Reshaping a nanobody against a bacterial heme-binding protein

The surface that the nanobody covers on this heme-binding protein, from a Synergistaceae bacterium, is made of short stretches of helix and strand and the loops between them. It mixes hydrophobic side chains with lysines and asparagines. All structures and outcomes described here are computed, and none has been checked by experiment.

Target sequence: MALNLKKAESILKKAVLKSEELNLNVAIAIFDSENDLVLFQKMDNTPDLCVKLSQAKALTALKLMNDTDKFSYLVTKNTGILSGIRYEGSISLIGGGKIILENGLAVGALGISGGTEEQDVEVAAFAISDCV

Starting nanobody: EVQLVESGGGLVQPGGSLRLSCVGSGRGFDLSPTGWYRQAPGQEPEFLARIFVGGSTVYADSVKGRFTISRDLAKSTVYLQMDYLKPEDTAVYYCNAPGFLGLPSAWGQGTQVTVSS

Residues are numbered sequentially along each chain, without an antibody numbering scheme. Each trial modifies the baseline, the best design so far, and is compared with it. Substitutions always refer to the binder.

Trial 1 is L31->F + G54->W + L101->Y. In CDR1, L31 lies against target F71, L74 and I81, and its backbone hydrogen-bonds to target N66. G54 in CDR2 grazes target K70, while L101 in CDR3 meets target K63, L64 and I85. The verdict is poorer predicted binding. No reliable pose emerges, so contacts cannot show which of the three larger side chains is responsible.

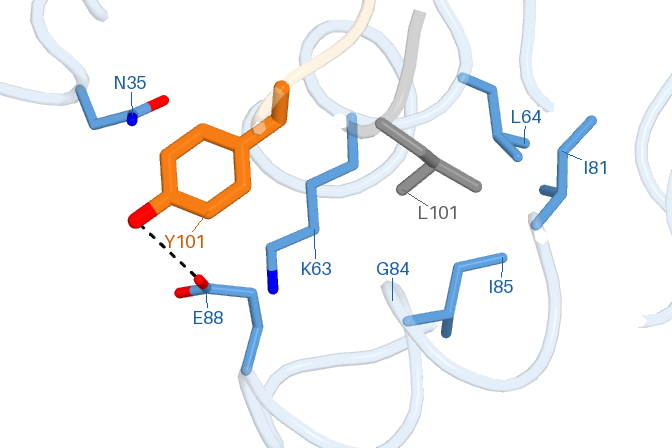
L101->Y near target K63, L64, I85 and E88, with the old side chain gray, the new one orange and target residues blue. Throughout, dashed lines are the polar contacts of just the one model drawn; the discussion ignores those that don't recur across predictions.

Trial 2, G54->P + S56->N + L101->F, revisits positions 54 and 101 and adds S56, a CDR2 residue at the fringe of target D67. Carrying these substitutions, the binder is predicted to be impaired. Its placement is again uncertain. Proline may restrict a turn that glycine leaves flexible, but its effect is not isolated.

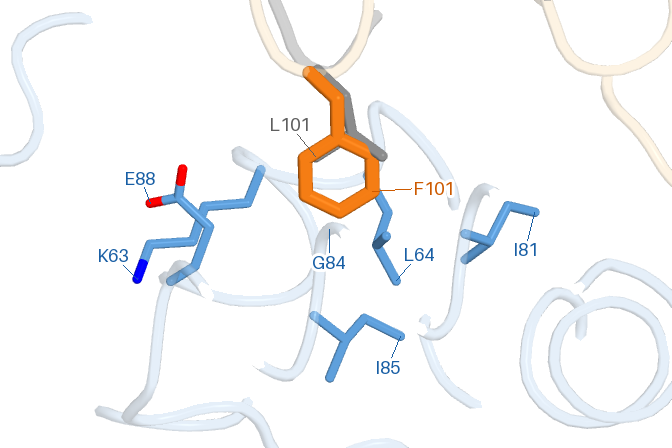
L101->F near target K63, L64 and I85.

Trial 3 is L31->V + P33->L + Y59->I. Besides L31, it replaces P33 in CDR1, which rests on target M65, and Y59 in CDR2, which brushes target V132. Binding is expected to decrease sharply. There is no dependable pose to inspect, though shortening one contact residue while removing a nearby proline could unsettle CDR1.

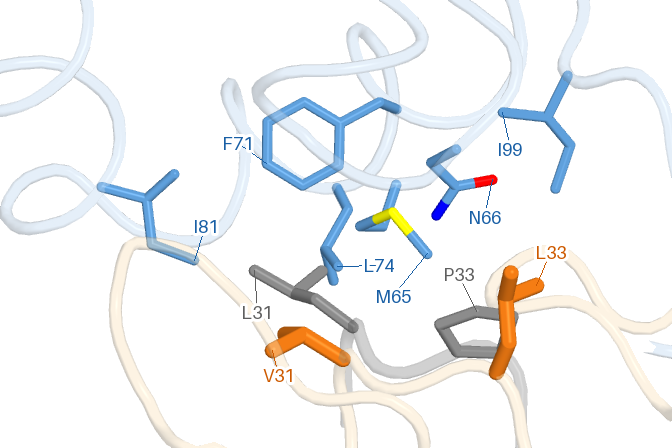
L31->V + P33->L near target M65, N66, F71, L74 and I81.

Trial 4, Y59->K + P98->T + G99->E, changes Y59 and two CDR3 residues: P98 sits against target M65, and G99 only skims it. This variant is modelled as a weaker binder than the baseline, with no convincing placement. Polar and charged groups may be poor neighbours for the nonpolar methionine.

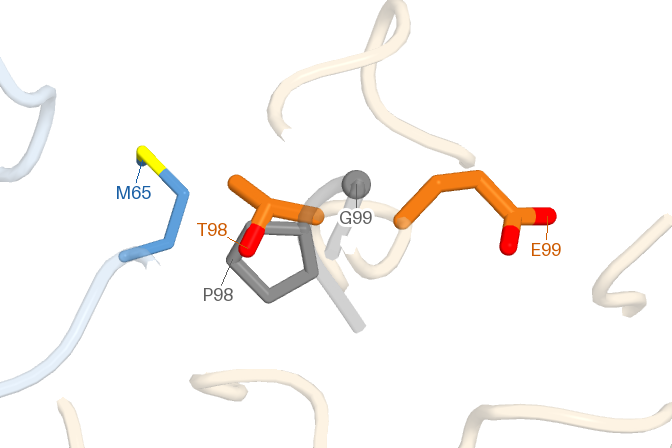
P98->T + G99->E beside target M65.

Trial 5 is R50->Y + F52->E + F100->I. In CDR2, R50 hydrogen-bonds to the backbone of target G104, and F52 leans on target L101. F100 in CDR3 contacts target L64. Given these substitutions, the nanobody is expected to bind much worse. The pose is unresolved. Losing arginine's hydrogen bond, placing a charge beside leucine and shrinking F100 are all plausible costs.

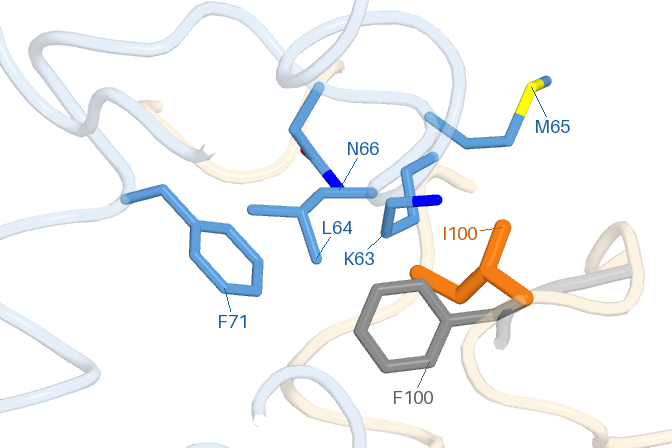
F100->I near target L64, M65 and F71, with the variant laid onto the earlier design's pose.

Trial 6 makes the single substitution F52->H, at the contact with target L101. The result is far poorer predicted binding, with no trustworthy pose. Histidine keeps a ring but is smaller and more polar, which suggests that a ring alone is insufficient here.

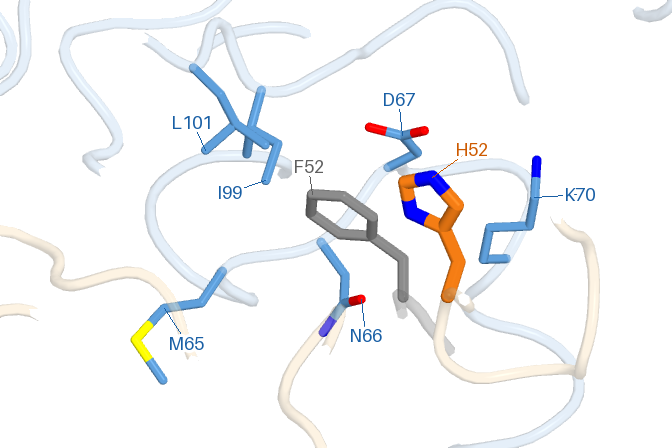
F52->H near target N66, I99 and L101.

Trial 7, P98->L, replaces only the proline against target M65. With it, the binder is predicted to be greatly improved, and this design becomes the baseline. L98 keeps the methionine contact. In the framework, Y37 gains a hydrogen bond to the backbone of target N103 and a contact with target L105, and F47 reaches target V132. Binder L101 loses target I85. Leucine's longer nonpolar side chain and freer backbone probably let the framework settle more closely on the target.

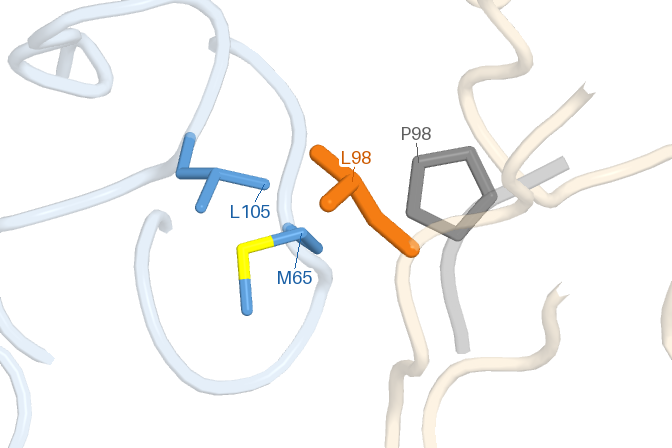
P98->L beside target M65 and L105.

Trial 8 is G54->D, at a glycine that now has no steady target contact. Binding is expected to stay about level, and the substitution is not kept. D54 lies against target K70, a suitable partner for an acid, and binder S56 hydrogen-bonds to the same lysine. However, binder F52 leaves target L101, and the backbone of binder V53 loses its hydrogen bond to target N66. The gains and losses appear to cancel.

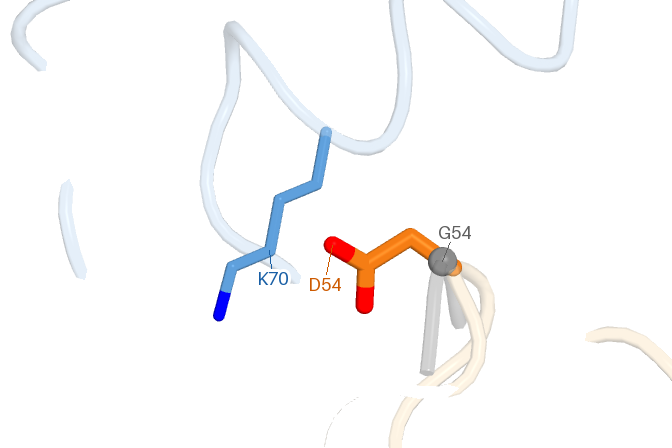
G54->D beside target K70.

Trial 9, L31->K + L98->I + F100->Y, alters the residues facing the target's F71, L74 and I81 patch, its M65 and its L64, respectively. This variant is a weaker binder in the prediction. I98 retains M65, Y100 touches both L64 and M65, and binder F52 picks up target N66. K31, though, keeps only I81 and loses the backbone hydrogen bond. A charge on this hydrophobic patch is a likely liability, although the other substitutions may contribute.

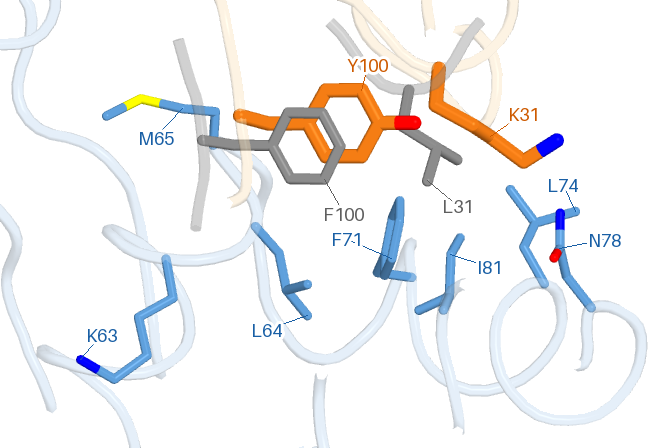
L31->K + F100->Y near target L64, M65, F71, L74 and I81.

Trial 10 is F52->Y + Y59->F + L101->V. F52 contacts target L101, and Y59 lightly meets target V132. Binder L101 lies along target K63 and L64, with a hydrogen bond between its backbone and that of K63. The nanobody is predicted to bind far worse. No credible pose remains to explain why, and even these conservative exchanges prove costly in combination.

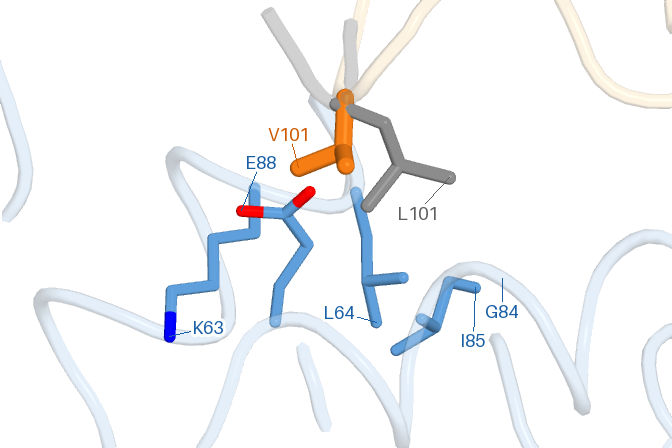
L101->V near target K63 and L64.

Trial 11 tests F52->V alone, again opposite target L101. The outcome is poorer predicted binding. V52 misses that leucine and only grazes target N66 and D67. Elsewhere, binder Y37 loses target L105, and binder L101 loses its backbone bond to target K63. Together with the histidine result, this suggests that position 52 needs both size and hydrophobicity to support the interface.

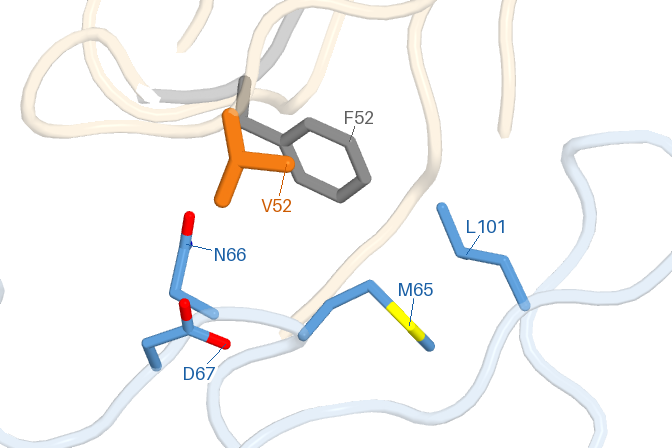
F52->V near target N66, D67 and L101.

Trial 12, L31->V + L98->V + L101->Y, replaces the leucines on the target's F71 patch, on its M65, and along its K63 and L64. Modelled binding is impaired relative to the baseline. Y101 keeps the backbone bond to K63, contacts target G84, I85 and E88, and hydrogen-bonds to G84 and E88. But V31 loses I81 and the N66 bond, and although V98 still meets M65, binder Y37 loses target N103 and L105. The valines may be too short, and the new bonds evidently do not compensate.

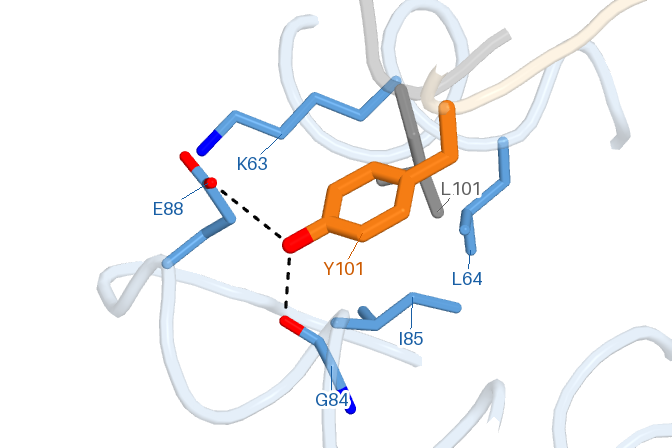
L101->Y near target K63, G84, I85 and E88.

Trial 13 is G54->D + V58->I + S105->N. Neither G54 nor S105 in CDR3 has a steady target contact, while V58 in CDR2 rests on target L101. Binding is expected to increase, and all three substitutions enter the baseline. Binder V53, D54 and S56 gather around target K70, S56 through a hydrogen bond, although V53 gives up its bond to target N66. Binder L98 gains target L105. I58 only brushes target L101 and V132, as N105 does target L105. Since G54->D alone made little difference, the gain presumably involves one or both companions, whose slight contacts do not explain it.

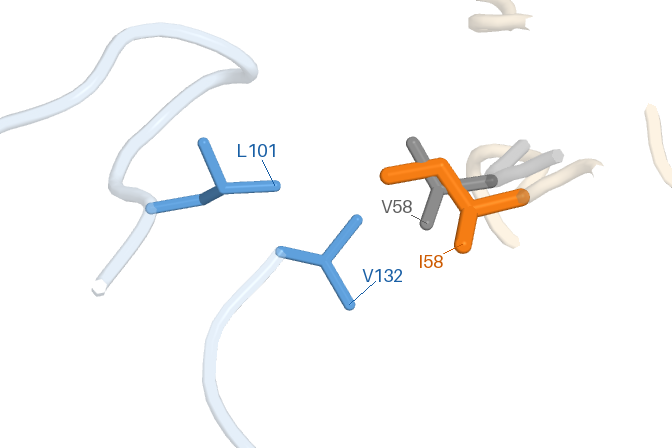
V58->I beside target L101 and V132.

Trial 14 is P33->F + V53->S + L101->N. P33 sits on target M65 and N66, V53 in CDR2 fits among target N66, K70 and L74, and L101 makes the backbone bond to target K63. This variant is predicted to be a far weaker binder, and it cannot be placed reliably. Phenylalanine may crowd the proline's site, while the other two substitutions remove nonpolar surface.

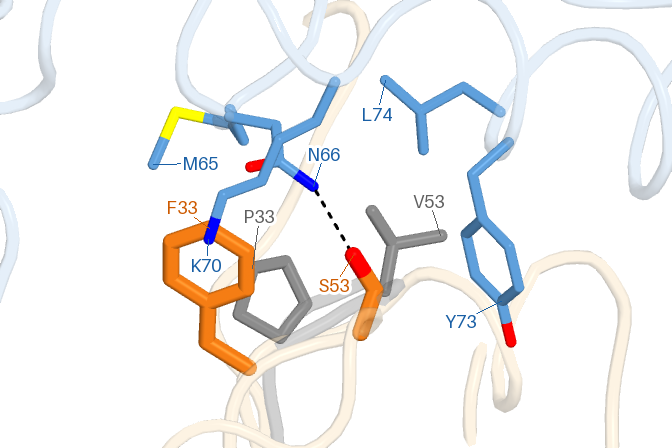
P33->F + V53->S near target M65, N66, K70 and L74.

Trial 15, G28->N + D30->E + L31->Y, lies within CDR1. G28 and D30 lack steady target contacts, and L31 now touches target F71 and I81 while keeping its backbone bond to target N66. With these substitutions the nanobody is predicted to bind better, and they are kept. Y31 preserves that bond, spans F71, L74 and I81, and hydrogen-bonds to target N78. N28 grazes I81, and E30 makes no lasting contact. Tyrosine plausibly helps by covering the patch with its ring and reaching the polar rim with its hydroxyl, though it was not tested alone.

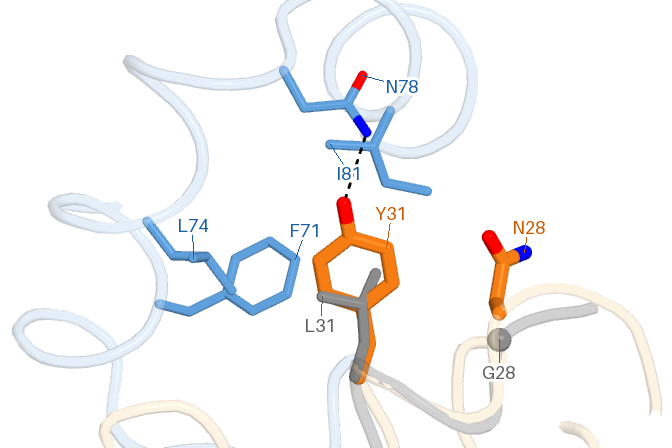
G28->N + L31->Y near target F71, L74, N78 and I81.

The best design overall is that of trial 15, carrying G28->N + D30->E + L31->Y + G54->D + V58->I + P98->L + S105->N. It is predicted to bind far better than the starting nanobody, with a confidently modelled interface.

Final nanobody: EVQLVESGGGLVQPGGSLRLSCVGSGRNFEYSPTGWYRQAPGQEPEFLARIFVDGSTIYADSVKGRFTISRDLAKSTVYLQMDYLKPEDTAVYYCNALGFLGLPNAWGQGTQVTVSS

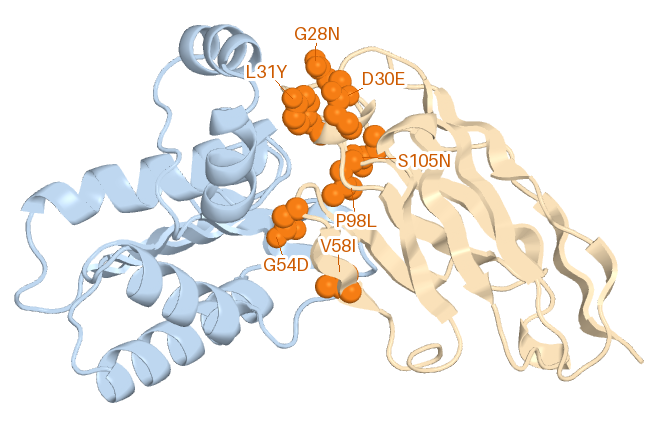
The final complex, with the target pale blue, the binder pale orange and the side chains that differ from the start as orange spheres.

Against this target, the predictions favor hydrophobic coverage edged with hydrogen bonds. The clearest preference is for leucine over proline at binder position 98, against target M65 and L105. The target's F71, L74 and I81 patch suits tyrosine at position 31, flanked by binder V53 and F100, and target K70 accommodates binder D54 and S56. Binder Y37 and R50 supply hydrogen bonds to the target's N103 and G104 loop, with framework F47 and W107 packed nearby. At the other edge, binder L101 pairs its backbone with that of target K63.

The predictions also favor keeping binder F52, even though it is not among the final design's main contacts, since histidine and valine each lower predicted binding there. With less certainty, because the substitutions came in groups, they argue against lysine or valine at binder position 31, against threonine, isoleucine or valine at 98, and against replacing binder P33 or L101.